Q: The target is the molybdopterin synthase sulfur carrier subunit, with this sequence: MNKNSMYYLNHIASALMVVMISAKVPAGHFKILYFASAASYTSKDYDVLPAPLPIAELFRTLEERYAGMESKVLGSCLVTVNLVYVDMPENADESEFVIKDGDEVAIIPPVSSG

The starting antibody Fv is: VH: QVQLVQSGAEVKKPGESVKVSCKASGYTFTINDIHWVRQAPGQGLEWMGWIIIRIGYTQYNEKFKGRVTITADKSTSTAYMELSSLRSEDTAVYYCARLDGDDDYWGQGTTVTVSS VL: DIQMTQSPSSLSASVGDRVTITCKASQNIDDLLAWYQQKPGKAPKLLISSANTLASGVPSRFSGSGSGTDFTLTISSLQPEDFATYFCQQSYSGPLTFGQGTKVEIK

Predicted complex (target, then binder):
Amino acid sequence: MNKNSMYYLNHIASALMVVMISAKVPAGHFKILYFASAASYTSKDYDVLPAPLPIAELFRTLEERYAGMESKVLGSCLVTVNLVYVDMPENADESEFVIKDGDEVAIIPPVSSG
Amino acid sequence: QVQLVQSGAEVKKPGESVKVSCKASGYTFTINDIHWVRQAPGQGLEWMGWIIIRIGYTQYNEKFKGRVTITADKSTSTAYMELSSLRSEDTAVYYCARLDGDDDYWGQGTTVTVSS
Amino acid sequence: DIQMTQSPSSLSASVGDRVTITCKASQNIDDLLAWYQQKPGKAPKLLISSANTLASGVPSRFSGSGSGTDFTLTISSLQPEDFATYFCQQSYSGPLTFGQGTKVEIK
């Protein structure tokens, strides 16, 4: 992990801690946090989305809400669920991971040079 | 303009089934969920269940003991609620609604009358 | 299931009156409470989400407060179009449940 990765992780940890303190989302939903270019693209810090949601459906769900997001932002993002990094599967049958009611998801695009 | 347009009023006998449609327009159907809520004459609101349109996941109020089935047809942007084994106490106005987010959108309601 | 109990069941008021309606949850629901208005023959309409957040287009005379189990809807100066039935609804735990309603009538 290089200096830029440590800096990025520190900012993410602080933001996720703030979200973990935030009020509970409605039943049947999860919270999704947007950082860096994801926050810029959506013009939001977070959304509240229906659960359950298979992890394989996450990027397509975001693309339907924010046209162009998959190609312009999501292609190089790291994704966490409850502060744990998850791998984004190429197809739905490669993962049994499901985002559950009350989970917190973060979309973490890479920080460019620096 | 977001619209939810429901099928017309129905008169049924006890033991029959009813299937109410809810056609959505003015938004991408798979983005939002559809809830079903009913209201008996002079009574309050009762949540029946919902469907996450994208993945077809449903959750029902256990009060209905498996008599309710909620489905959706993505190709026609239409949600459905079917209530089986009808009883006189199922006489109500049935609403479909988008309840997620800062705004709500409701269908006009479908009156179902169950009488012998 | 979480029971939602509204008080009063009905009230009579005049235009210009301050109206207060309460909603009590059978257990803690944090701030996950919504208020709806319903006029005869019409679908409900959201007024307030998350206990105190006005929905789009809702006049500022409507306000909500409370958290935990005790919640209040206030209409600061009742207008002719506010004569309706009001429902609270919790979204803390499924099934979603509504209060029994409070009918606001012309005195």

A: All structures and binding outcomes here are computational estimates, and none has been measured.

Q: Numbering each chain sequentially, what does VH isoleucine 31 to aspartate do?

A: Predicted affinity falls sharply. In the parent sequence, this CDR-H1 isoleucine rests against Glu64 and Arg65 on a target helix and makes a backbone hydrogen bond to Arg65. The mutant has no reliable pose, so any reason is an inference: aspartate removes nonpolar surface and may be repelled by Glu64.

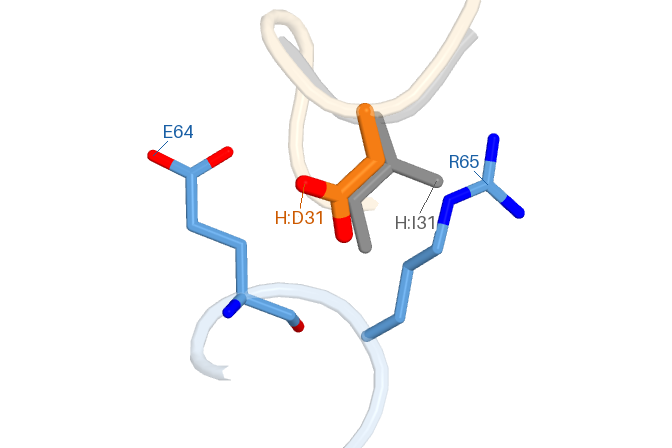
VH isoleucine 31 to aspartate is overlaid on the parent pose, with the old side chain gray, the new one orange, and target Glu64 and Arg65 blue. Only one of the repeated predictions is pictured each time, with dashes for its possible hydrogen bonds; some don't hold up in repeat predictions, and the text doesn't count them.

Q: What about VH arginine 54 to asparagine, with VL aspartate 30 to phenylalanine and VL glycine 94 to serine?

A: This mutant underperforms badly in silico. VH Arg54, in CDR-H2, forms salt bridges with target Glu57 and Glu64 and a hydrogen bond to Thr61, despite the target's like-charged Arg60 nearby. VL Asp30 and Gly94 only graze target Lys24 and Ala27, respectively. The model cannot place the mutant with confidence. Losing the salt bridges is a plausible cause, though the mutations are not separated.

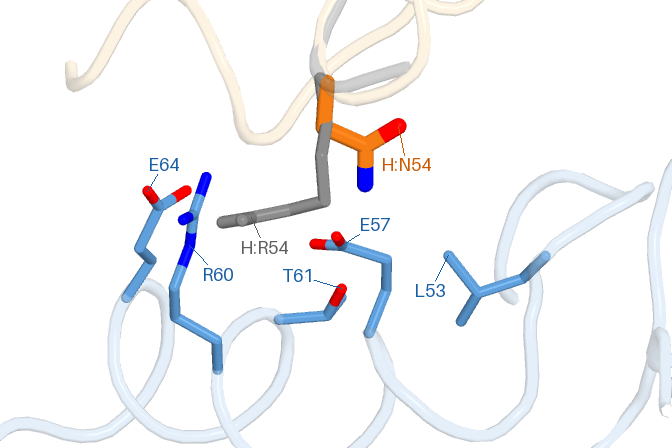
VH arginine 54 to asparagine is overlaid on the parent pose near target Glu57, Arg60, Thr61 and Glu64.

Q: How does VH isoleucine 31 to tyrosine fare?

A: It is much less likely to bind, by the model, and no dependable pose emerges. The long, hydroxyl-tipped ring may fit poorly where isoleucine meets target Glu64 and Arg65.

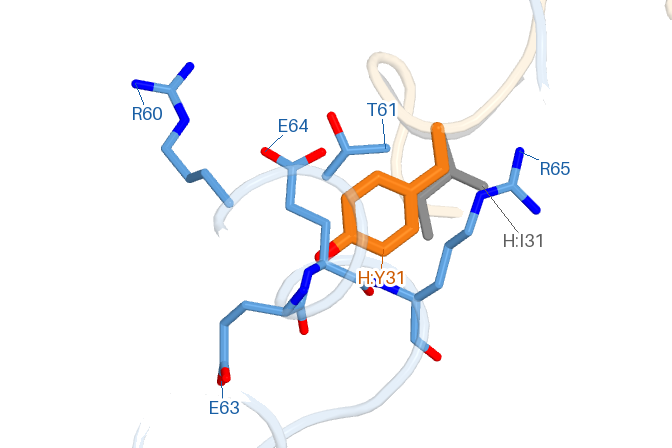
VH isoleucine 31 to tyrosine is laid onto the parent pose beside target Arg60, Thr61, Glu63, Glu64 and Arg65.

Q: And VH isoleucine 31 to valine, isoleucine 55 to leucine and aspartate 100 to glutamine together?

A: The predicted effect is strongly negative. Besides the helix contact of VH Ile31, the parent has VH Ile55 against target Pro52 and Pro54, and VH Asp100, in CDR-H3, hydrogen-bonded to target His29. Each mutation looks modest, but together they may disturb all the VH loops at once. The mutant's placement is uncertain, and no single mutation can be blamed.

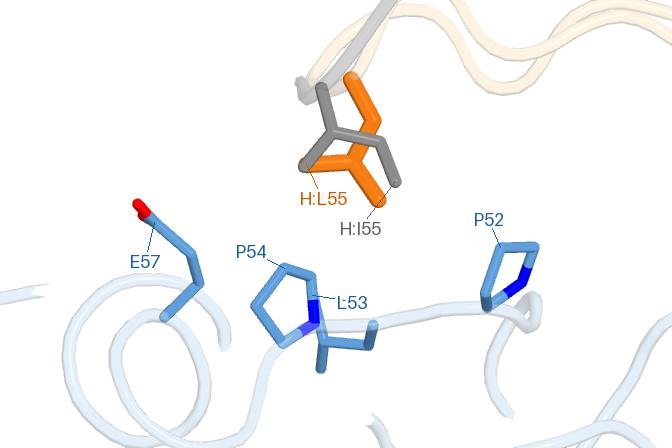
VH isoleucine 55 to leucine is shown with target Pro52, Leu53, Pro54 and Glu57.

Q: What happens with VH isoleucine 31 to proline?

A: The modelled interaction gets far weaker, leaving no trustworthy pose. Proline restricts the backbone and lacks an amide hydrogen, so it may reshape the loop where isoleucine lies against target Glu64 and Arg65.

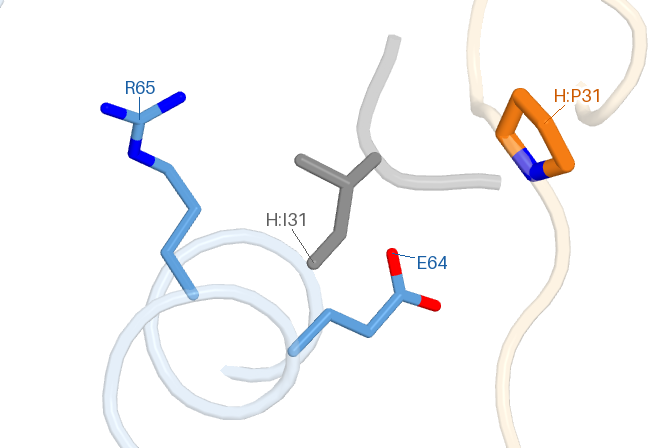
VH isoleucine 31 to proline appears beside target Glu64 and Arg65.

Q: What does VL serine 91 to arginine do?

A: Predicted affinity falls steeply. This CDR-L3 serine sits against target Pro26, and its backbone hydrogen-bonds to that of target Ala27. The new contacts cannot be read reliably, but arginine may be too large for such a close approach.

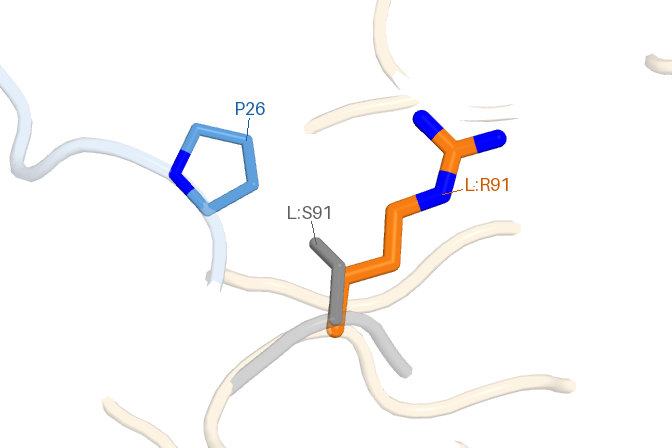
VL serine 91 to arginine is shown next to target Pro26.

Q: And VL serine 93 to tyrosine?

A: It underperforms by a wide margin in silico. The serine only brushes target Ala27, and the mutant has no settled pose, so the contacts do not explain a loss this large.

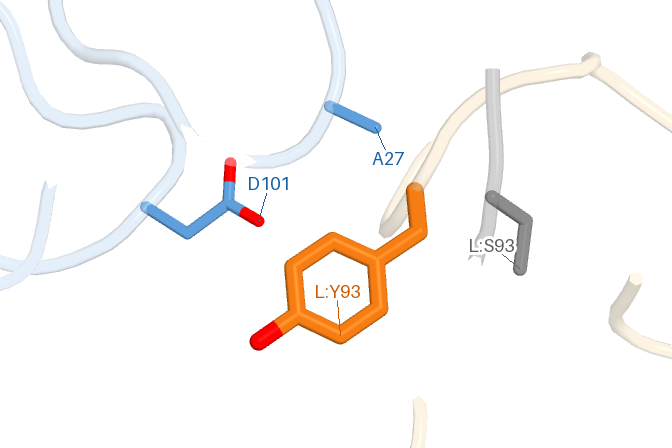
VL serine 93 to tyrosine is drawn with target Ala27 and Asp101.

Q: What comes of VH isoleucine 31 to leucine, VH isoleucine 52 to asparagine and VL glycine 94 to valine?

A: Predicted affinity rises, and this mutant becomes the parent sequence. VH Leu31 still lies against target Glu64 and Arg65, though without the backbone hydrogen bond. VH Asn52 trades isoleucine's packing against target Pro50 and Ala51 for a hydrogen bond to the backbone of target Pro52. VL Val94, like the glycine, hardly reaches target Ala27, while VH Trp50 loses its packing with target His29 and Pro50. An amide satisfying exposed backbone could account for the gain, but the credit belongs to the set.

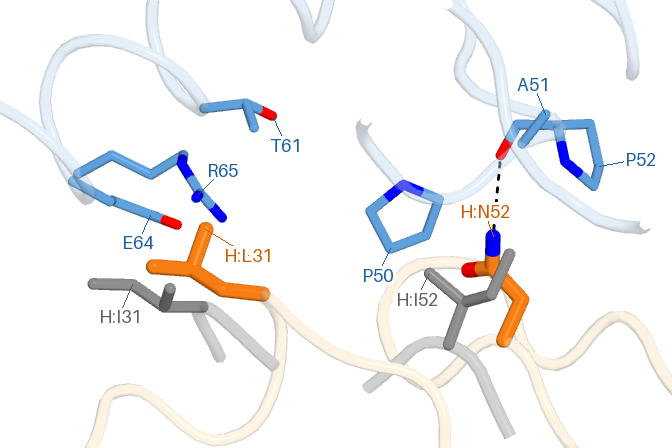
VH isoleucine 31 to leucine and isoleucine 52 to asparagine are shown with target Pro50, Ala51, Pro52, Glu64 and Arg65.

Q: How about VH arginine 54 to lysine, VH isoleucine 55 to tryptophan and VL serine 91 to aspartate?

A: By the model, binding becomes far less likely, with no credible pose. Lysine keeps the charge of VH Arg54 but may not span target Glu57, Thr61 and Glu64 as the guanidinium does. Tryptophan may crowd target Pro52 and Pro54, and aspartate puts a charge beside the backbone bond to target Ala27. Any of these could be responsible.

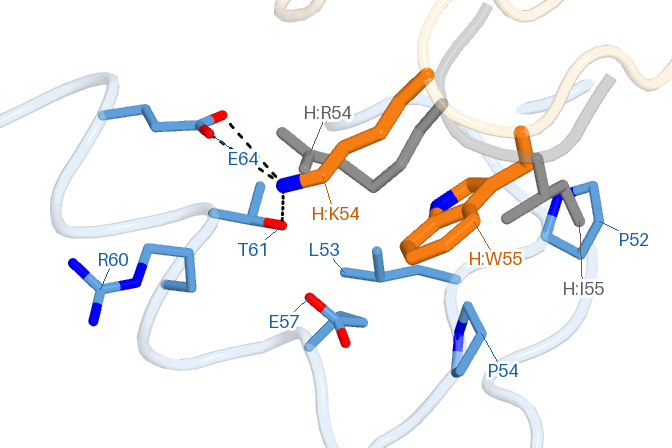
VH arginine 54 to lysine and isoleucine 55 to tryptophan appear with target Pro52, Pro54, Glu57, Thr61 and Glu64.

Q: What is the effect of VH asparagine 32 to tyrosine?

A: The mutant outperforms the parent sequence in silico and replaces it. The asparagine makes only glancing contact with target Pro50, while tyrosine skims both Pro50 and Arg65. The ring may fill space between them or steady CDR-H1, but such light contacts do not settle the reason.

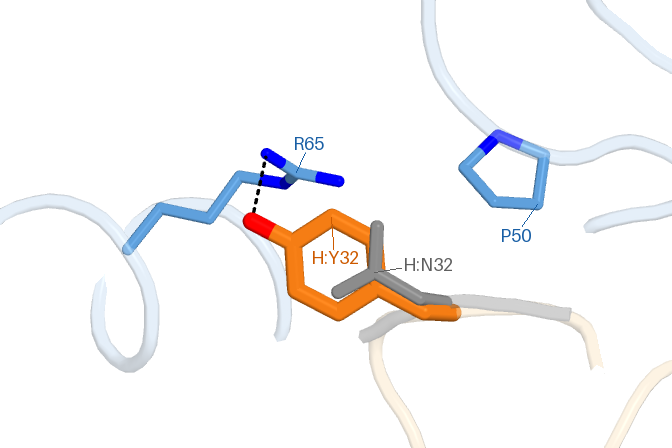
VH asparagine 32 to tyrosine is shown near target Pro50 and Arg65.

Q: And VH tyrosine 32 to leucine?

A: The predicted effect is negative, so tyrosine stays. Leucine skims the same target residues, Pro50 and Arg65, and VH Asp33 even gains packing against Pro50. The contacts leave the decline unexplained, although the comparison suggests that hydrophobicity alone is not enough here.

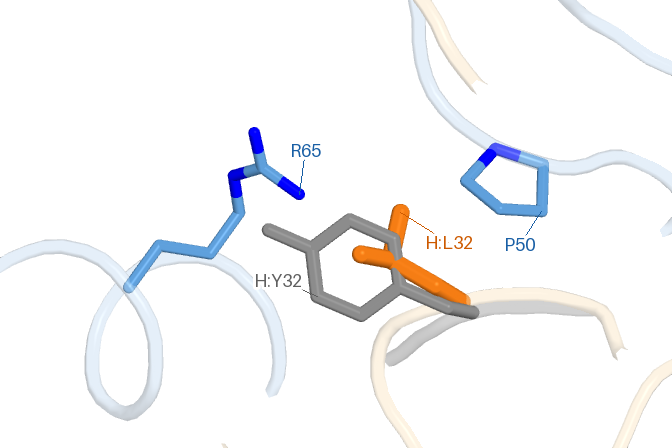
VH tyrosine 32 to leucine is shown near target Pro50 and Arg65.

Q: What does VH aspartate 33 to leucine do?

A: The modelled interaction gets stronger, and the mutation joins the parent sequence. Aspartate scarcely meets target Gly28 and Pro50, whereas leucine settles against His29 and Pro50 on the target's strands. VH Thr30 also regains a hydrogen bond to target Glu64. The histidine and proline rings probably suit a nonpolar neighbour better than a carboxylate, which is costly to strip of water.

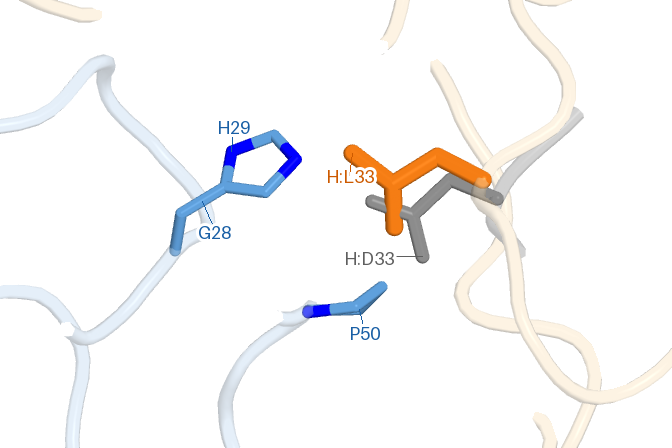
VH aspartate 33 to leucine is drawn with target Gly28, His29 and Pro50.

Q: What about VH leucine 31 to proline, VH tyrosine 57 to phenylalanine and VL valine 94 to isoleucine?

A: Predicted affinity falls, and the parent sequence stands. Where leucine packs against target Glu64 and Arg65, proline merely grazes Pro50, Thr61 and Glu64. VH Leu33 loses its packing with target His29, although VH Thr28 gains some with Glu64. VH Phe57 keeps the contact with target Pro52, and VL Ile94 remains marginal at target Ala27. Proline is the likeliest cause, given its earlier result alone, but it is not isolated here.

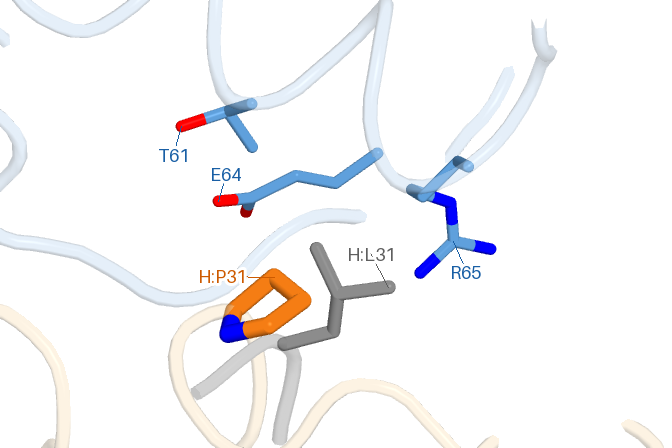
VH leucine 31 to proline appears beside target Thr61, Glu64 and Arg65.

Q: And VH leucine 31 to phenylalanine, VH tyrosine 57 to phenylalanine and VL leucine 32 to alanine?

A: This combination underperforms in silico and is not kept. VH Phe31 preserves packing with target Glu64 and Arg65 and restores the backbone hydrogen bond, and VH Phe57 still meets target Pro52. In CDR-L1, however, VL Leu32 covers target Lys24, Val25 and Pro26, while alanine holds no lasting contact. VH Asp100 gains packing with target His29, but VH Thr30 loses its bond to target Glu64, and VH Leu33 and Ile55 slip off target Pro50 and Pro54, respectively. The shortened VL side chain may matter most, though the mutations cannot be disentangled.

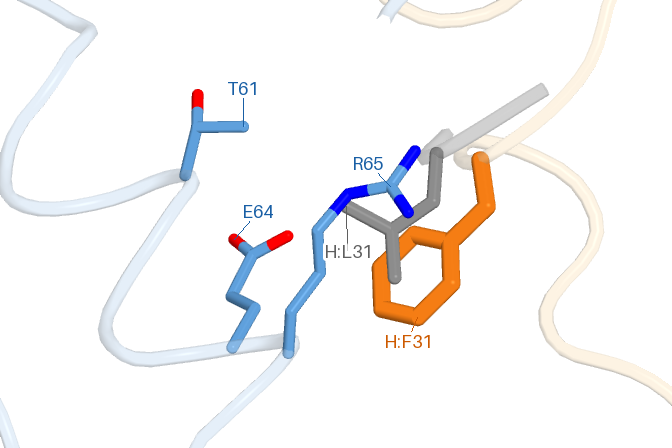
VH leucine 31 to phenylalanine appears beside target Thr61, Glu64 and Arg65.

Q: How does VH threonine 28 to isoleucine fare?

A: Predicted affinity is essentially unchanged, so threonine stays. Isoleucine packs against target Glu64, which threonine only brushes, but VH Thr30 loses its hydrogen bond to that residue. The changes may cancel.

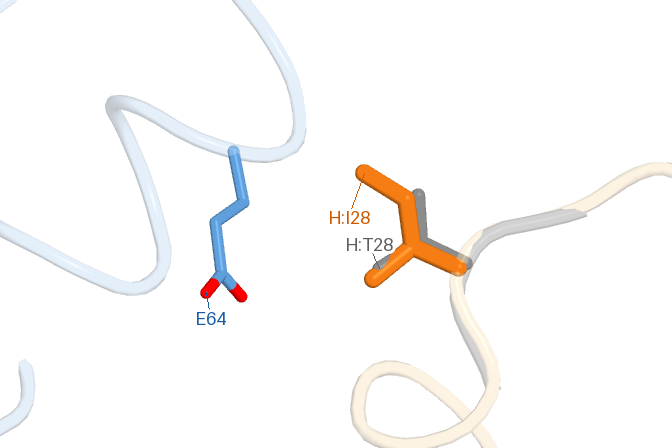
VH threonine 28 to isoleucine is shown with target Glu64.

Q: Which design comes out best overall?

A: The one carrying VH Leu31, Tyr32, Leu33 and Asn52 with VL Val94. It far outperforms the starting design in silico, and its interface is predicted with confidence.

Its sequence is: VH: QVQLVQSGAEVKKPGESVKVSCKASGYTFTLYLIHWVRQAPGQGLEWMGWINIRIGYTQYNEKFKGRVTITADKSTSTAYMELSSLRSEDTAVYYCARLDGDDDYWGQGTTVTVSS VL: DIQMTQSPSSLSASVGDRVTITCKASQNIDDLLAWYQQKPGKAPKLLISSANTLASGVPSRFSGSGSGTDFTLTISSLQPEDFATYFCQQSYSVPLTFGQGTKVEIK

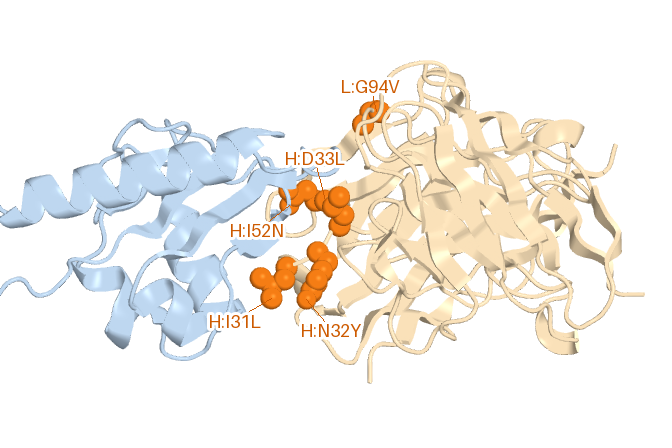
The whole final complex shows the target in pale blue and the binder in pale orange, with side chains that differ from the start as orange spheres.

Q: What does this target want from a binder?

A: At the target helix, the predictions favor VH Arg54 pairing with Glu57 and Glu64, and an aliphatic leucine or isoleucine at VH 31 against Glu64 and Arg65. Tyrosine is preferred to asparagine or leucine at VH 32.

Around target His29 and Pro50 to Pro54, they favor nonpolar packing from VH Leu33, Ile55 and Tyr57, accompanied by hydrogen bonds from VH Asn52 to the target backbone and VH Asp100 to His29. Along the target loop from Lys24 to Gly28, the favored design keeps sizeable hydrophobic side chains in VL Leu32, VL Tyr92 and VH Trp50, with small serines at VL 91 and 93.

The predictions argue against aspartate, tyrosine or proline at VH 31, aspartate at VH 33, arginine at VL 91 and tyrosine at VL 93. Replacing VH Arg54 or trimming VL Leu32 also looks risky, although that evidence comes only from combined mutations.